# Side-chain replacements in a minibinder against a bacterial FAD/NAD(P)-binding oxidoreductase

A tryptophan carried on a loop was the most distinctive residue of the site on the target, a bacterial oxidoreductase FAD/NAD(P)-binding protein. Variants of a 90-residue helical minibinder were ranked against this site, each trial making one replacement in the running best. All structures and binding effects described here were predicted by computation, and none was measured.

Target sequence: MKQIPFILQSKNKLTHDVYELVFTVPESIEVQPGQFVMFVLPKSGLKRAYSIAHTDGQTFTFIIKQIEWGLGSTEICSLETGEDIIGMVPLGHFVLRDTPSPKLFIGTGTGFAPLYAMIRALEESQSWVKSHFIFGVREQKDSFYLDELQRIQKKYPTFSFELSLSRENIPWFAHGYVTDFLKNPETVNQFSEFYLCGSPAMVQDTRAKLEELGVPKEQVFFEQY

Starting binder sequence: SIEEAVEKLKKILISAFSKESGSSEEDVENRLLGLSKARLENKAEDLEFLAKKYNSTKDPEIKKKAAKFVAAQFGIKSLKTAENVLEAAN

A model of the two together, with the target as the first chain:
């Protein structure tokens, strides 16, 4: 773990309250997919953990929801290009396993970030590991990075994804809560590792459903937001 | 310390859940699984802030909004339990 400056290179609004922040660091840092940075917020002095959505060791991408009454998210989302922020990196134990096992990723909202890091690591290693990503949001307008997921799916025949909308029923997208896709045992039987990240409610419900379906606890990896 | 913040958070949650008969320390532990110590500290800090907002206002809409926020933060389905968390954190 190192404490280093992260220099903001770009900030893009992905939805009404979700931002993509891209930073550079002065020297390359090795990170396992799924790990996070603890930023030291310059105005408040608070320390806040944000999962790394993607990195090549020098450029770090984050997907951050600006939460009303969120003590840190407003401050970090107010950074301007060229400003720096101190971060402690790498941190966290929710990491991609280095196995050929088929992998199911289930994420809601900004829980997308560490799962996307894992998916990009599989892509960049040119792994042909069977994997599927269920990305759950309320409405289509709350989604992001769909073009990136589509690109990966077209390039790698062993990867697929679906967007699940809990508050909309739109053709071409699934409708329901992410656990609805686990009602079919044949879906579960295709996978040996399960990676969950997002709201506490989603993680708790999905873990309970997987246990009900007989999935061993040691095959289920998760991080709550 | 991080360990102190985590223990304080657990005690608050246990206190609030015990007011809804049958809730156990195991139920609280299950709700905190999958949170790194750093993230647990972040949630403890947020809860302290939200508790100050909740207990310092008479506006029922602000109280309800704080309770919904805490409910989401911990996967709590009952607004009454979320209100108990905010009261215990004061």
């Amino acid at each position: 773990m190192k404490q280093i400056p992260f220099i903001l290179q770009s900030k893009n609004k992905l939805t009404h309250d979700v931002y993509e922040l891209v930073f550079t660091v002065p020297e390359s840092i090795e990170v396992q997919p799924g790990q996070f940075v603890m930023f030291v917020l310059p105005k408040s002095g608070l320390k806040r953990a944000y999962s790394i959505a993607h990195t090549d060791g020098q450029t770090f991408t984050f997907i951050i929801k600006q939460i009303e009454w969120g003590l840190g998210s407003t401050e970090i989302c107010s950074l301007e290009t060229g400003e720096d922020i101190i971060g402690m990196v790498p941190l966290g134990h929710f990491v991609l396993r280095d196995t050929p096992s088929p992998k199911l990723f289930i994420g809601t909202g900004t829980g997308f970030a560490p799962l996307y890091a894992m998916i990009r690591a599989l892509e960049e290693s040119q792994s042909w590991v069977k994997s599927h990503f269920i990305f759950g949001v309320r409405e289509q307008k709350d989604s992001f990075y769909l073009d990136e997921l589509q690109r990966i799916q077209k390039k790698y025949p062993t990867f697929s994804f679906e967007l699940s909308l809990s508050r909309e029923n739109i053709p071409w997208f699934a409708h329901g809560y992410v656990t609805d896709f686990l009602k079919n045992p044949e879906t579960v039987n295709q996978f040996s590792e399960f990676y969950l990240c997002g709201s506490p409610a989603m993680v708790q419900d999905t873990r309970a459903k997987l246990e009900e379906l007989g999935v061993p606890k040691e095959q289920v990896f998760f991080e709550q937001y | 310390s991080i360990e102190e913040a985590v223990e304080k958070l657990k005690k608050i949650l246990i206190s609030a859940f015990s007011k809804e008969s049958g809730s156990s320390e195991e139920d609280v532990e299950n709700r905190l699984l999958g949170l790194s110590k750093a993230r647990l500290e972040n949630k403890a800090e947020d809860l302290e802030f939200l508790a100050k907002k909740y207990n310092s206002t008479k506006d029922p809409e602000i109280k309800k909004k704080a309770a919904k926020f805490v409910a989401a933060q911990f996967g709590i389905k009952s607004l009454k339990t979320a209100e108990n968390v905010l009261e215990a954190a004061n």

In the starting model, that tryptophan, target Trp69, lay against binder helices 3 and 4. Helix 3 also crossed the target strands bearing Phe36, Met38 and Lys47 to Ser51. The binder loop before helix 3 ran beside target Phe222 and Gln224, while the end of helix 4 and the following loop reached target Gln204 and Asp205.

## The strand surface and the tryptophan loop

In trial 1, A38E scored above the starting design and became the running best. Binder position 38, in helix 3, rested against target Phe36 and Met38 as either alanine or glutamate, and elsewhere binder Ala66 lost contact with target Trp69. Glutamate can lay its methylene groups on a nonpolar patch while keeping its charge in water, but no new contact appeared that would explain the gain.

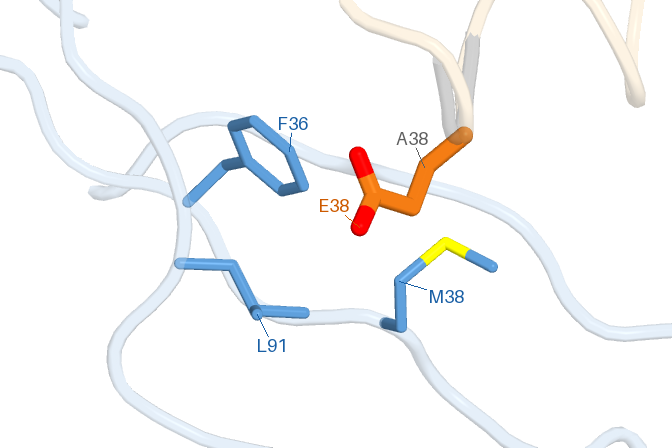
A38E is shown with target Phe36, Met38 and Leu91, with the old side chain in gray, the new one in orange and target residues in blue. Dashes in these pictures mark polar contacts in a single prediction; the text goes by what most predictions agree on, which may be fewer bonds.

Trial 2 introduced K65F in helix 4 and scored below the running best, so the lysine stayed. Binder Lys65 had formed a salt bridge with target Glu68 while lying against target Trp69. Phenylalanine kept the tryptophan contact but could not pair with the acid, and binder Phe49 also parted from Trp69. The aromatic ring apparently did not make up for these losses.

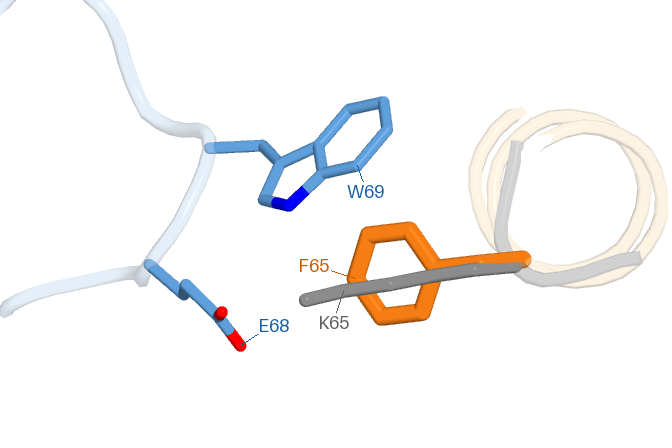
K65F is shown beside target Glu68 and Trp69.

With E38T, trial 3 scored below the running best. Threonine met target Phe36 and Met38 just as glutamate had, so the contacts did not account for the difference. Its lack of charge may have mattered, as may its β-branched shape, which generally suits helices poorly.

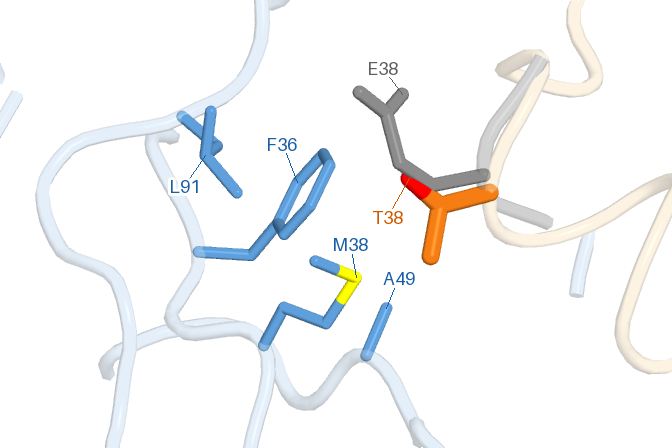
E38T is shown with target Phe36, Met38, Ala49 and Leu91.

## The target helix and the central strands

G75M, in trial 4, scored far below the running best. Binder Gly75, in the loop after helix 4, had only grazed target Pro200, Ala201 and Gln204, whereas methionine packed against them. Other interactions gave way, however: binder Arg31 lost a hydrogen bond to target Gln204, binder Lys43 lost its bond to the backbone of target Tyr225, and binder Phe49 left target Trp69. The added bulk probably shifted the binder, gaining local packing at the expense of the wider interface.

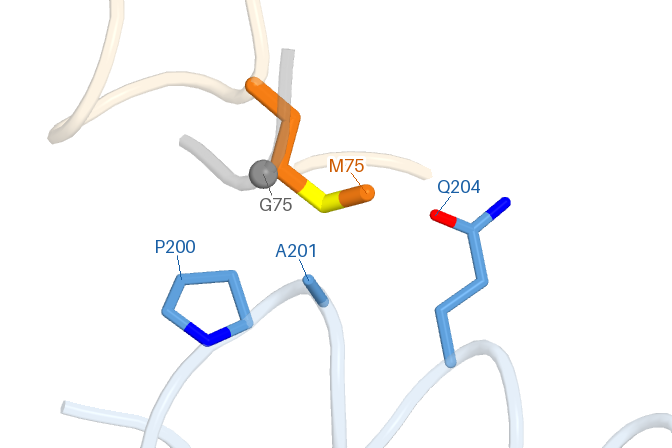
G75M is shown next to target Pro200, Ala201 and Gln204.

Trial 5 placed R39I in helix 3, and the variant scored far below the running best. Binder Arg39 had lain against target Ala49, Glu223 and Tyr225, with a hydrogen bond to Ser51 and a salt bridge to Glu223. Isoleucine has neither the reach nor the polar end group for this arrangement. The variant could not be placed reliably on the target, so the cause could only be inferred from the arginine's contacts.

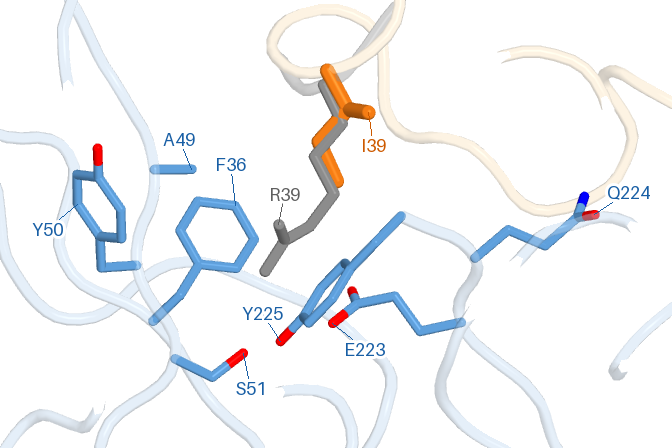
R39I is shown among target residues including Ala49, Ser51, Glu223 and Tyr225.

The replacement in trial 6, N42Y, scored far below the running best. From helix 3, binder Asn42 had hydrogen-bonded to the backbone of target Lys47 and Ala49 and leaned on Arg48. Tyrosine touched Arg48 and Ala49 without making those bonds. The salt bridge from binder Glu45 to target Arg48 also disappeared, as did the packing of binder Arg39 on target Glu223 and of binder Phe49 on target Trp69. The ring seemed too large for a spot so close to the strand.

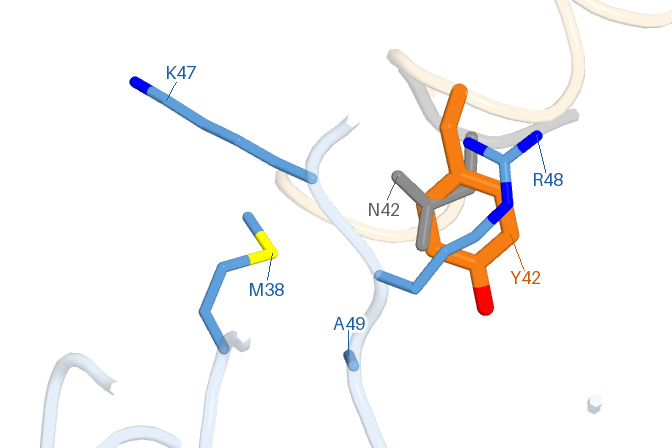
N42Y is shown with target Met38, Lys47, Arg48 and Ala49.

In trial 7, Q73V in helix 4 scored below the running best. Neither glutamine nor valine made more than glancing contact with target Pro200 and Tyr225. Binder Ala66 regained target Trp69, but binder Phe74 lost its backbone hydrogen bond to target Gln204. A β-branched residue may have disturbed the helix end that presented this bond.

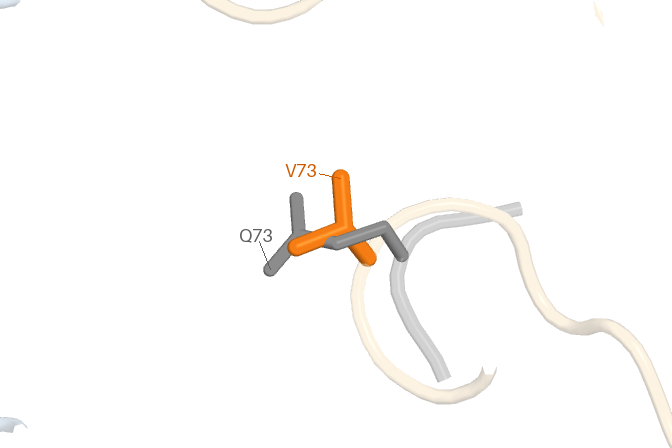
Q73V is shown with no target residue close enough to be drawn.

R39A scored far below the running best in trial 8. As with isoleucine, no dependable model of the complex emerged. Alanine is small and favors helices, so crowding or helix strain was an unlikely common cause. Both results pointed instead to the loss of the arginine's interactions, notably those with target Ser51 and Glu223.

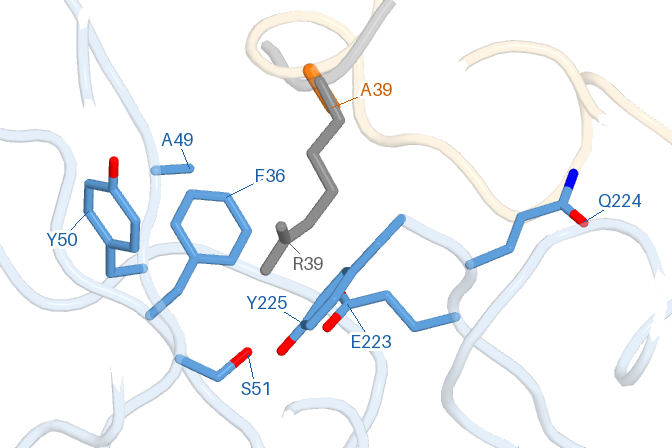
R39A is shown among target residues including Ala49, Ser51, Glu223 and Tyr225.

## The nonpolar patch and the target's C-terminal region

Trial 9, E38L, scored below the running best, and binder Glu38 was again retained. Leucine kept the contact with target Met38 but lost the one with Phe36. Although this patch was nonpolar, a more hydrophobic side chain brought no advantage. Glutamate's lead over alanine, threonine and leucine suggested a role for its charge or its long, flexible shape.

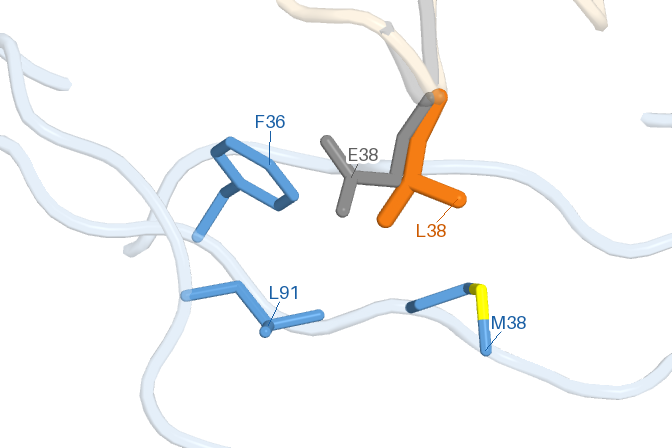
E38L is shown beside target Phe36, Met38 and Leu91.

G34S, in trial 10, scored about level with the running best and was not carried forward. Binder Gly34, in the loop before helix 3, had made a backbone-to-backbone hydrogen bond with target Gln224. Serine also hydrogen-bonded to Gln224 and touched target Phe222, while binder Ala66 regained target Trp69. In exchange, binder Leu33 lost its packing on Phe222 and its backbone bond to Gln224, and binder Phe74 lost its bond to target Gln204. The gains and losses appeared to cancel.

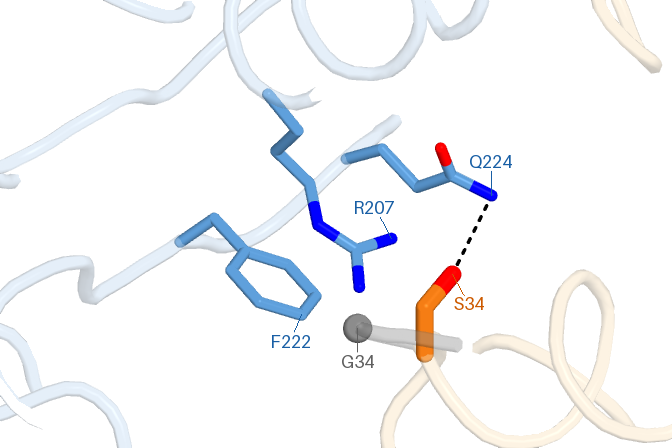
G34S is shown with target Arg207, Phe222 and Gln224.

For trial 11 the replacement was F74M in helix 4, which scored below the running best. The backbone hydrogen bond from binder Phe74 to target Gln204 was lost, and methionine merely brushed target Pro200. New packing of binder Arg31 on target Gln204 and of binder Ala66 on target Trp69 did not compensate. Because the lost bond involved the main chain, the ring may have served indirectly by holding the helix end in position.

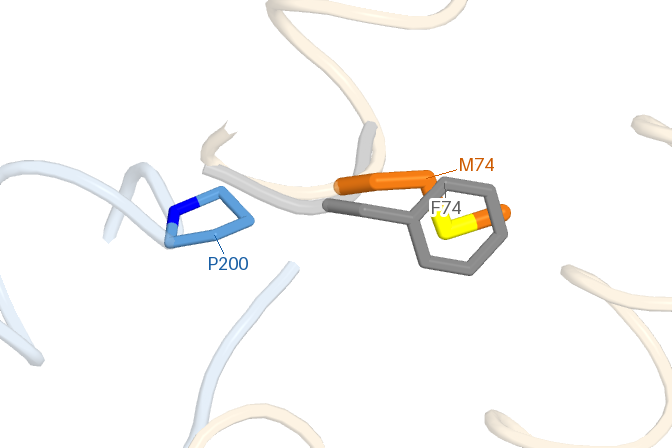
F74M is shown near target Pro200.

Trial 12 introduced K43F in helix 3 and scored far below the running best. Binder Lys43 had donated a hydrogen bond to the backbone of Tyr225, the last residue of the target chain shown. The variant's position on the target was too uncertain for contacts to be assigned. A phenyl ring cannot donate that bond, and it may also have fitted poorly where a flexible amine had reached.

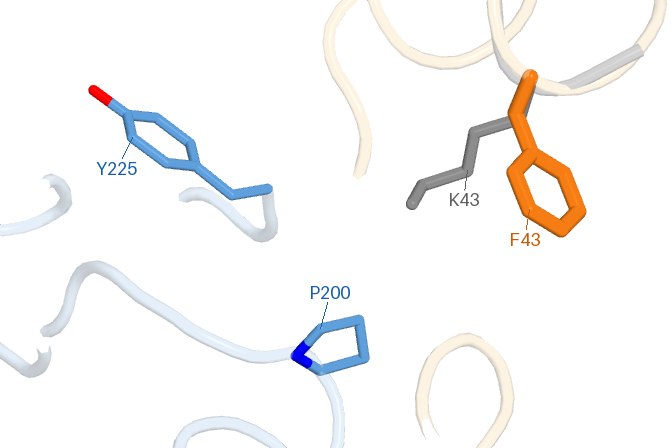
K43F, laid onto the earlier design's pose, is shown with target Pro200 and Tyr225.

In trial 13, G75F scored far below the running best. Glycine had sat at the very edge of contact with target Pro200, Ala201 and Gln204, and with phenylalanine no reliable bound arrangement was predicted. Together with the methionine result, this suggested too little room between the binder loop and the target helix.

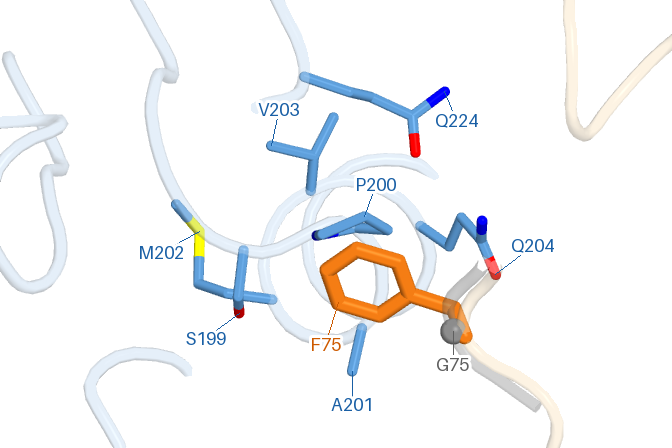
G75F, laid onto the earlier design's pose, is shown with target residues including Pro200, Ala201 and Gln204.

The G75Y variant of trial 14 scored far below the running best, leaving binder Gly75 in place. It likewise yielded no trustworthy complex. The hydroxyl group offered no rescue, which fitted the inference that size was the obstacle opposite this target helix.

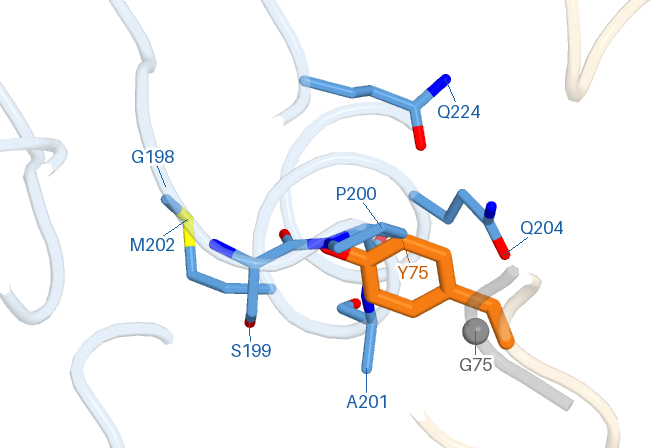
G75Y, laid onto the earlier design's pose, is shown with target residues including Ser199, Pro200, Ala201 and Gln204.

## The strand around target Arg48

N42G, in trial 15, scored above the running best and took its place. The asparagine's hydrogen bonds to the backbone of target Lys47 and Ala49 gave way to a bond between the glycine backbone and target Arg48. Binder Arg39 now bonded to the backbone of target Ala49, binder Asp46 bonded to that of target Leu71, and binder Ala66 regained target Trp69. Arg39 stopped packing on target Glu223 but kept the salt bridge, and binder Phe49 lost Trp69. Glycine usually destabilizes a helix, but here it may have let helix 3 settle more favorably against the strand. That reading fitted the order of glycine above asparagine above tyrosine.

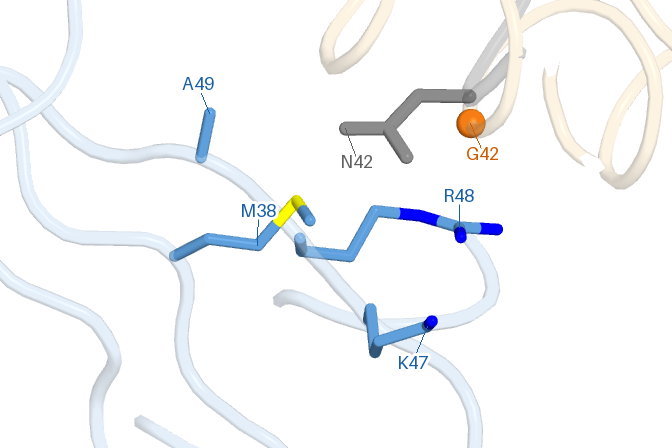
N42G is shown with target Met38, Lys47, Arg48 and Ala49.

## The whole interface

The best design overall carried A38E+N42G. It scored far above the starting design, and its interface was predicted with confidence.

Final binder sequence: SIEEAVEKLKKILISAFSKESGSSEEDVENRLLGLSKERLEGKAEDLEFLAKKYNSTKDPEIKKKAAKFVAAQFGIKSLKTAENVLEAAN

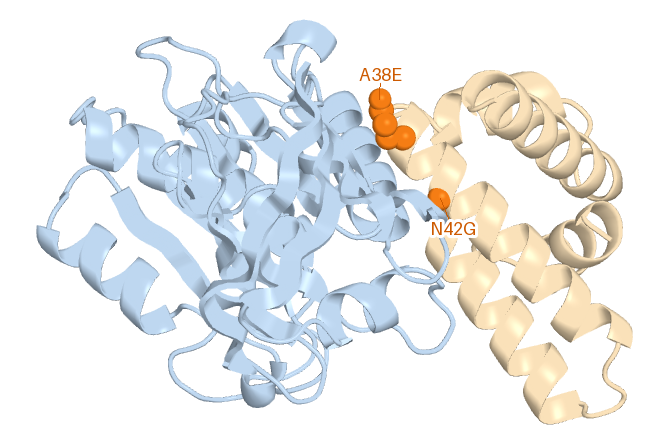
The final complex is shown with the target in pale blue, the binder in pale orange and the side chains that differ from the start as orange spheres.

The predictions favored an interface centered on binder helix 3, with arginine at position 39 reaching target Ser51 and Glu223, and lysine at 43 bonding to the backbone of target Tyr225. Among the residues tried, they preferred glutamate at binder position 38 and glycine at 42 and 75. In helix 4 they favored Lys65, which served both target Glu68 and Trp69, along with Gln73 and Phe74, which preserved the backbone bond to target Gln204. Binder position 34 accepted glycine or serine. The final model also paired binder Glu45 and Asp46 with target Arg48 and set binder Leu50, Lys53, Ala66 and Phe69 against target Trp69, although these positions were not varied.

The predictions weighed most heavily against bulky side chains at binder positions 42 and 75 and against nonpolar replacements for Arg39 or Lys43. Overall, they favored long, charged side chains where the target offered polar partners, and minimal bulk where the binder passed close to its strand or helix.